# Nanobody mutations against a SnoaL-like protein

A leucine in a loop of the target, a SnoaL-like domain-containing protein from Actinomycetes, lay against several hydrophobic side chains of the starting nanobody. Around it, the site took in a helix end, neighbouring loops and several strands.

Target sequence: MPSDDDAEIRAVLLLAAFLADEGELTDYDRVYTRDATWSAGGTTQTGLEAIIAASQGRRDSGLTGAGSHNRHVTMPVSVTIDHDQAEAVSYFMFVTSTNATPQIKMFSTYRDKLRRTENGWRITERVNRPG

Starting nanobody: QVQLQESGGGLVQPGGSLRLSCTASESISGAFQLGWYRQISGKERELVARIIDEDSLIDYSDSVKGRFTITRDNTKNTVYLQMNSLKRGDTAVYYCNAIKSVKGNFEIIWGQGTQVTVSS

Predicted complex (target, then binder):
Amino acid sequence: MPSDDDAEIRAVLLLAAFLADEGELTDYDRVYTRDATWSAGGTTQTGLEAIIAASQGRRDSGLTGAGSHNRHVTMPVSVTIDHDQAEAVSYFMFVTSTNATPQIKMFSTYRDKLRRTENGWRITERVNRPG
Amino acid sequence: QVQLQESGGGLVQPGGSLRLSCTASESISGAFQLGWYRQISGKERELVARIIDEDSLIDYSDSVKGRFTITRDNTKNTVYLQMNSLKRGDTAVYYCNAIKSVKGNFEIIWGQGTQVTVSS
Repeated sequence: MPSDDDAEIRAVLLLAAFLADEGELTDYDRVYTRDATWSAGGTTQTGLEAIIAASQGRRDSGLTGAGSHNRHVTMPVSVTIDHDQAEAVSYFMFVTSTNATPQIKMFSTYRDKLRRTENGWRITERVNRPG
Repeated sequence: QVQLQESGGGLVQPGGSLRLSCTASESISGAFQLGWYRQISGKERELVARIIDEDSLIDYSDSVKGRFTITRDNTKNTVYLQMNSLKRGDTAVYYCNAIKSVKGNFEIIWGQGTQVTVSS
């Protein structure tokens, strides 16, 4: 049966997608630790400020943001908990033109490591791989 | 790594025209977004025009609709911005932008910018 930790972790993963698409990027401290890493395609962003800056770059280009009409459709599919640490797997599709004829532009997998902090569960490491 | 180089900026009188070019170091075919943004002195960078999803959607800011036209030529790896009926308020640095999907991520590329000055 799912635990309260399982539900909280899944909520953190979903909140991360909402923040990236439409939320306040300064709220990333609700989903990432300060020393978190985010990796894709051989590039790693180290630390919360770098992760925020990368997301701000996507906002500045029109790729994300409330008026972009683009969205990550994210599904957490596996959560494994060991005391104050966890691992999660999520699939996501990046969908464009959501206010017209939607198109799937990307399918990827997040592999996440999480830790229970004094303020709740947070992502400590996210790896994005195509497929 | 895709690189973008703008050209065609300069000084022009109100009512005049300019054509900006942006040449990519790699193919622009299949790019999710090709666009032009501008930064008016003292303001945030703002959208001017963009081509989304292989010309499925062409988006213009309200301030340039009917005056500016974005086009592309895939054989020359070049994106153009035709600017007609220029106004003093169009004075800005114009930046070319491309967004490509690469291995589960997006590669967001900006040019270095070209100055357009509308003045008599």

Numbering is sequential along each chain, not by an antibody scheme. All structures and binding changes came from a model's predictions, and none was measured. Each mutant was compared with the parent, the best design up to that point.

## 1. S56F, N97P, N105S and F106M

Together, S56F in CDR2 and N97P, N105S and F106M in CDR3 ranked far lower, with no reliable pose. In the parent, binder F106 lay against target L63, F94 and M106, and binder N105 against target A40. Binder S56 and N97 only grazed target Q103 and S61, respectively. Losing the aromatic ring or putting proline into the backbone could have been costly, but neither was isolated.

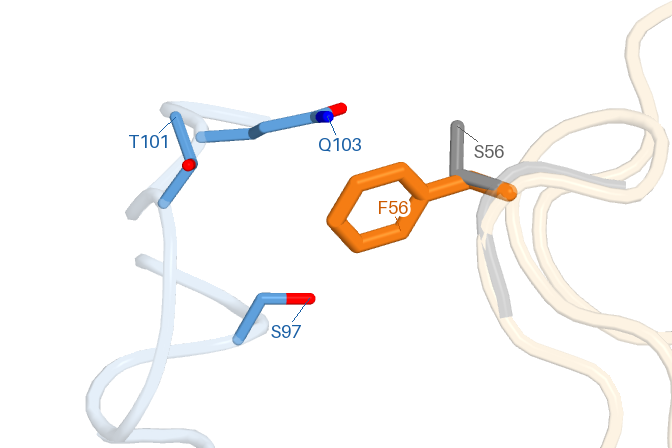
S56F laid onto the parent's pose near target S97, T101 and Q103, with the old side chain gray, the new one orange and target residues blue. Each close-up shows one of several predicted models, with close polar atoms joined by dashes; only those that persist from model to model count as bonds in the text.

## 2. G104R

Predicted binding was greatly reduced by G104R in CDR3. The glycine had made a backbone hydrogen bond to target N128, whereas the mutant could not be placed with confidence. Arginine may have been too bulky, or unable to adopt a backbone shape open to glycine.

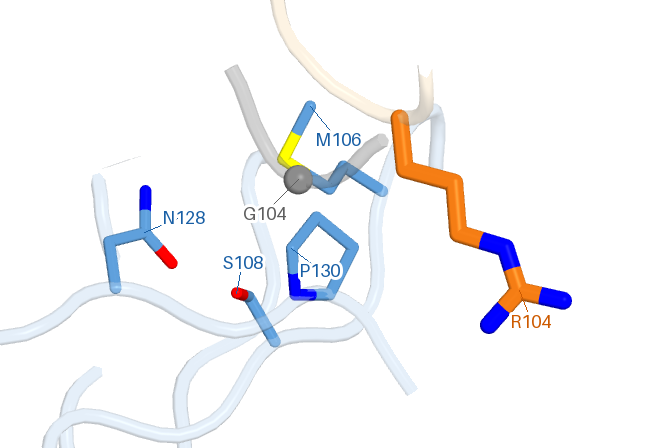
G104R beside target M106, S108, N128 and P130.

## 3. S56K, S101D, K103R and N105H

With S56K in CDR2 and S101D, K103R and N105H in CDR3, predicted binding was essentially unchanged, and the parent stayed. Binder H105 rested on target A40 as the asparagine had. The rest remained glancing: binder K56 at target Q103, binder D101 at target M106 and now K105, and binder R103 at target P130 and now G41. Such light contact probably left room for different charges.

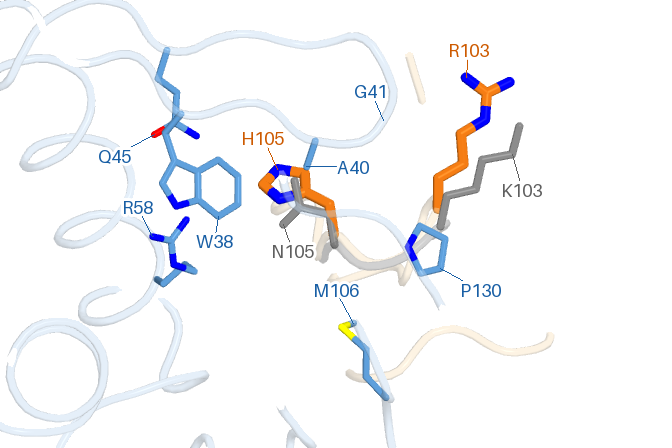
N105H and K103R with target A40, G41, M106 and P130.

## 4. F32W

F32W in CDR1 came out level in the prediction and was not kept. Tryptophan retained the phenylalanine's packing against target L63, T96 and K105 and also reached target N70. The larger ring apparently fitted without adding much.

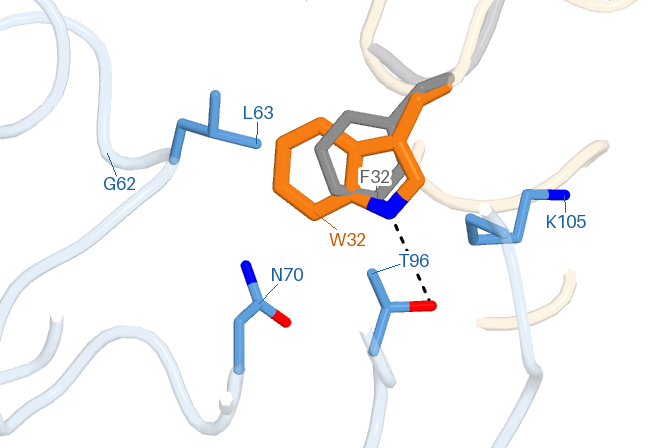
F32W among target L63, N70, T96 and K105.

## 5. N97Y

N97Y, at the base of CDR3, was expected to hurt badly. The asparagine had only brushed target S61, yet the mutant had no dependable pose, so the contacts do not explain the loss. Since proline here had also been part of a large drop, the asparagine may help shape the loop.

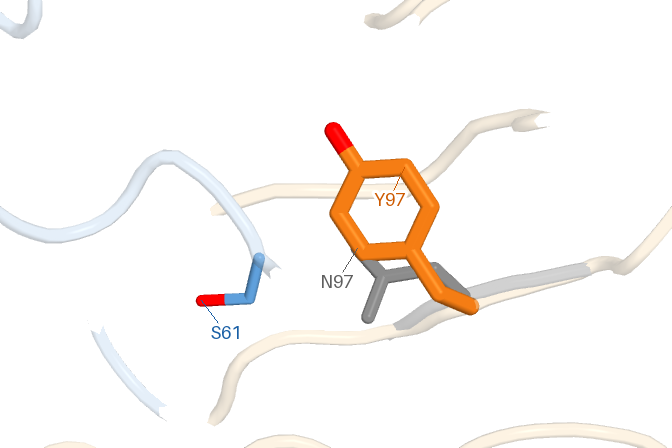
N97Y laid onto the parent's pose near target S61.

## 6. L57R

Predicted affinity increased with L57R in CDR2, and this mutant became the parent. Leucine had made no consistent contact. Arginine hydrogen-bonded to the backbone of target S68 and to target S97, and lay against target H69 and S97. Its length and hydrogen-bond donors seemed well suited to these polar loops.

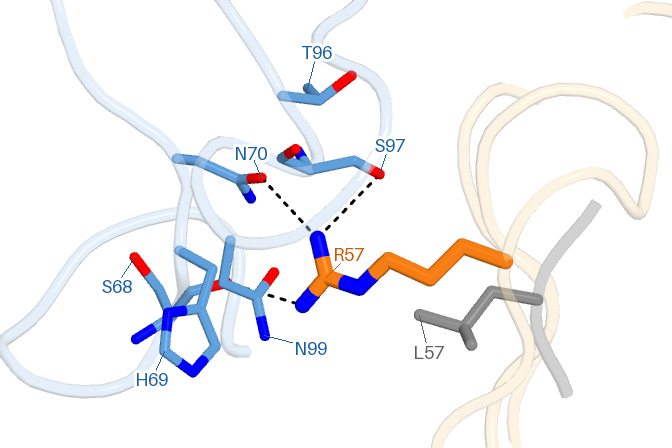
L57R with target S68, H69, N70 and S97.

## 7. Q33I

Q33I in CDR1 ranked higher and was carried forward. It traded glutamine's hydrogen bond to the backbone of target S61 for packing against target L63. Meanwhile, binder N97 and S101 gained hydrogen bonds to the backbones of target S61 and K105, respectively, and binder K103 lost its packing on target G41. The gain plausibly came from covering the leucine more fully while S61 found another partner.

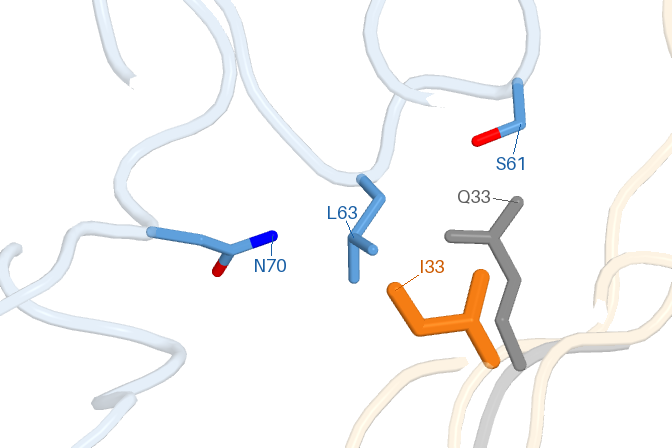
Q33I near target S61, L63 and N70.

## 8. I52L, R57W, I99T and S101G

The mutant carrying I52L and R57W in CDR2 with I99T and S101G in CDR3 came out far behind in the prediction. No convincing pose remained. In the parent, binder R57 had hydrogen-bonded to target S68, N70 and S97, which tryptophan could hardly reproduce. Binder I99 had packed against target S61 and L63, binder S101 had bonded to the backbone of target K105, and binder I52 had skimmed target S97. Both polar and hydrophobic contacts were at stake, so no single mutation could be blamed.

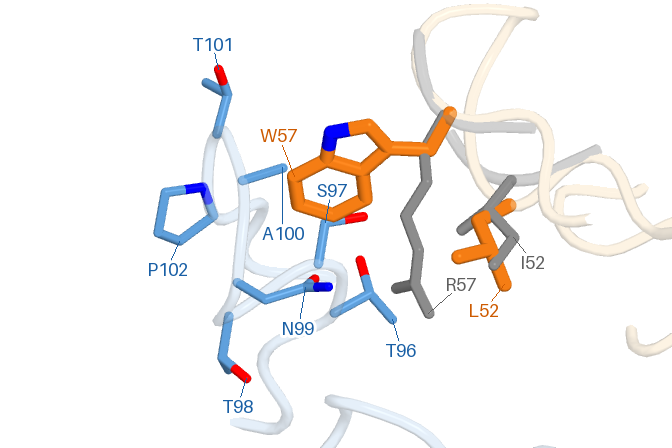
R57W and I52L laid onto the parent's pose near target T96, S97, T98 and N99.

## 9. F106D

F106D in CDR3 reduced predicted binding and was dropped. Aspartate formed a salt bridge with target R58 but gave up the ring's packing against target L63, F94 and M106. Elsewhere, binder F32, R50 and R57 lost contacts with target T96, G62 and S97, respectively, while binder Y37 and N97 gained contacts with target S61, and binder K103 with target G41. The salt bridge apparently could not pay for uncovering a hydrophobic patch.

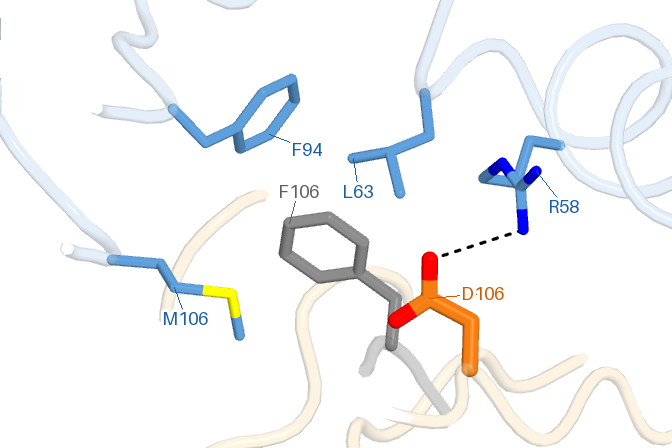
F106D with target R58, L63, F94 and M106.

## 10. F32W, D53Y, F106S and I108Q

Predicted affinity decreased sharply when F32W in CDR1 was combined with D53Y in CDR2 and F106S and I108Q in CDR3. The pose became uncertain. Binder D53 had formed a salt bridge with target K105 and hydrogen bonds to target T96 and S97, and tyrosine removed its charge. Polar side chains also replaced binder F106 on the hydrophobic patch and binder I108 against target R58 and S61. F32W alone had been neutral, which cast suspicion on the other mutations without separating them.

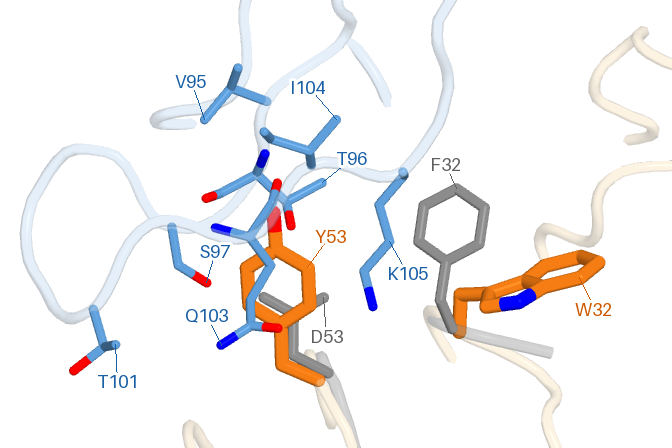
D53Y and F32W laid onto the parent's pose near target T96, S97, Q103 and K105.

## 11. I52V, S56I, S101T and N105D

Predicted binding was improved by I52V and S56I in CDR2 with S101T and N105D in CDR3, and all were kept. Binder I56 lay against target Q103, where serine had made no lasting contact. Binder T101 packed against target K105 in place of serine's hydrogen bond to its backbone. Binder D105 loosened the contact with target A40 and grazed target M106, while binder V52 only brushed target T96 and S97. The hydrogen bond from binder R50 moved from the backbone of target G62 to that of G67. Added packing against the carbon chains of the glutamine and lysine may have helped, but the credit belonged to the set.

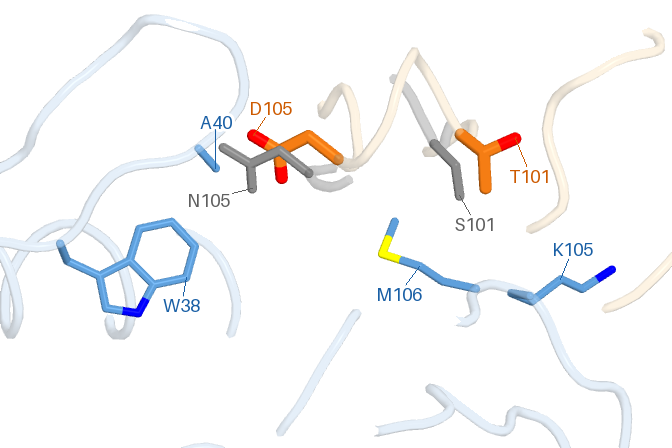
N105D and S101T with target W38, A40, K105 and M106.

## 12. A31S

A31S in CDR1 ranked about the same, leaving the parent in place. Neither alanine nor serine touched the target consistently. Binder R50 switched back from target G67 to G62 and binder D105 settled against target A40, suggesting that these shifts mattered little.

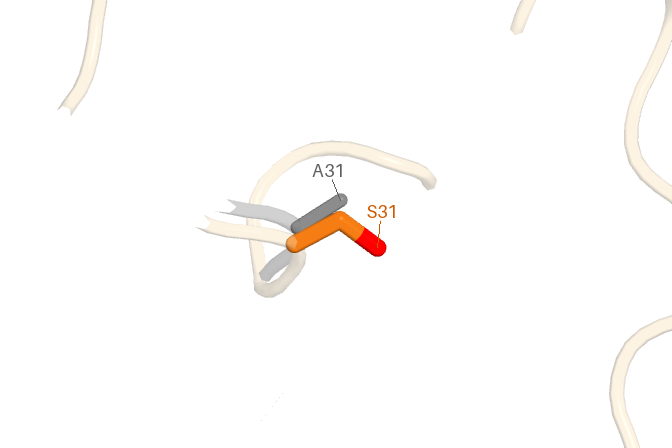
A31S, with no target residue close enough to be drawn.

## 13. E54N

Predicted affinity held steady with E54N in CDR2, which was not adopted. Neither side chain engaged the target persistently, so removing the charge probably cost no interaction.

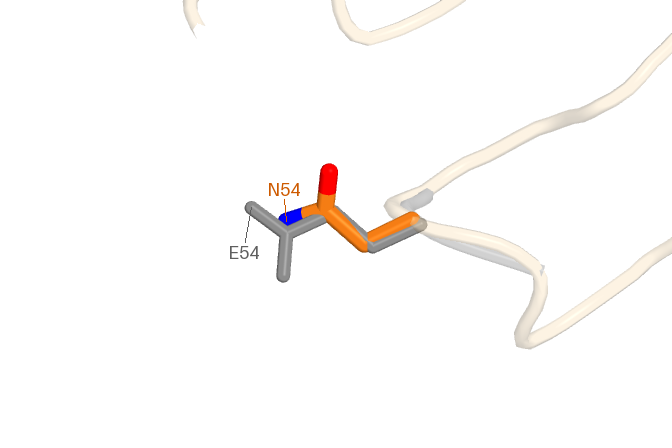
E54N, with no target residue near enough to appear.

## 14. F32K, V52A, R57K and I108M

F32K in CDR1, V52A and R57K in CDR2, and I108M in CDR3 were together expected to hurt severely, and gave no trustworthy pose. A charge replaced the ring of binder F32 beside target L63, T96 and the like-charged K105. Lysine at binder position 57 kept the charge but lacked the guanidinium group suited to bridging target S68 and S97. The mutations also altered binder I108, against target R58 and S61, and the lightly engaged binder V52. Their separate effects were unresolved.

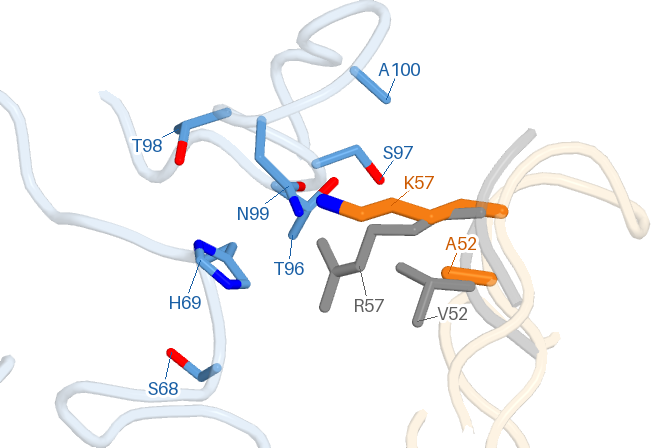
R57K and V52A laid onto the parent's pose near target S68, H69, T96 and S97.

## 15. F32I, I56L, R57F and I99T

The combination of F32I in CDR1, I56L and R57F in CDR2, and I99T in CDR3 ranked far lower. The nanobody took a different pose. Binder position 57 left target S68 and S97 for F94, K105 and M106, and binder position 56 left target Q103 for M106, N128 and P130. Binder I32 now met target A54 and R58, and binder T99 met target G57, both having left L63. Weakening the polar and hydrophobic anchors together may have allowed the move.

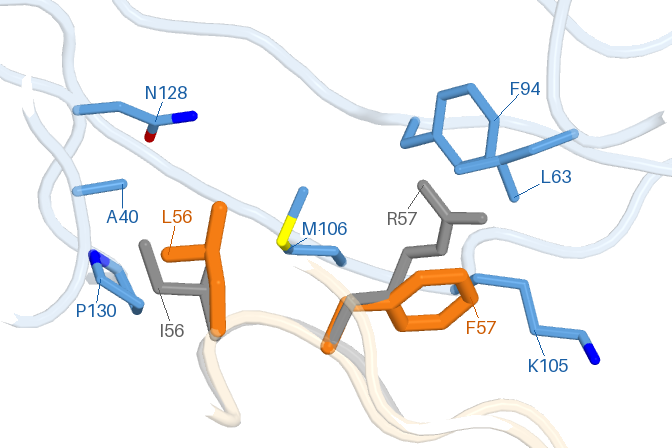
R57F and I56L, with the old binder laid onto the new pose, near target F94, K105, M106, N128 and P130.

## What the predictions favor

The best design was mutant 11, carrying Q33I, I52V, S56I, L57R, S101T and N105D. It ranked far higher than the start, with a confidently predicted interface.

Final nanobody: QVQLQESGGGLVQPGGSLRLSCTASESISGAFILGWYRQISGKERELVARIVDEDIRIDYSDSVKGRFTITRDNTKNTVYLQMNSLKRGDTAVYYCNAIKTVKGDFEIIWGQGTQVTVSS

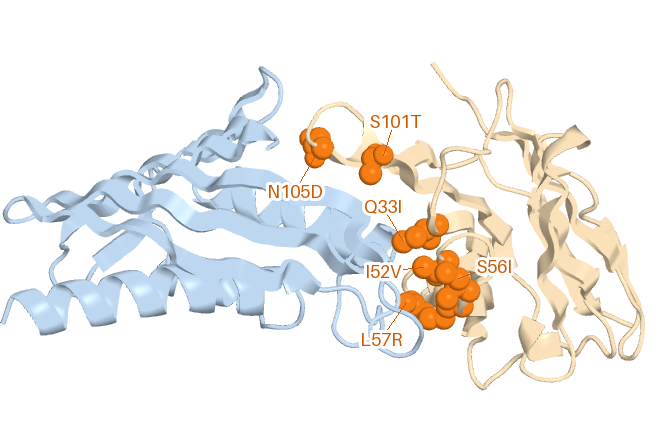
The final complex, with the target pale blue, the binder pale orange and side chains that differ from the start as orange spheres.

The predictions favor hydrophobic cover for target L63: an aromatic ring at binder position 32, isoleucine at 33 and 99, and phenylalanine at 106, which also reaches target F94 and M106. Beside this patch, binder I108 and W110 pack against target S61, while binder Y37 and N97 hydrogen-bond to its backbone.

On the polar side, they favor arginine at binder position 57 for target S68 and S97. Binder D53 paired with target K105 in both the starting and final designs, though it was never varied alone. Branched side chains at binder positions 56 and 101 suit target Q103 and K105, with support only as part of a set. Binder positions 31 and 54 appear tolerant.

The clearest mutations to avoid in the binder are G104R, N97Y and F106D, each predicted to hurt on its own. Changing several anchoring residues at once was also consistently disfavored.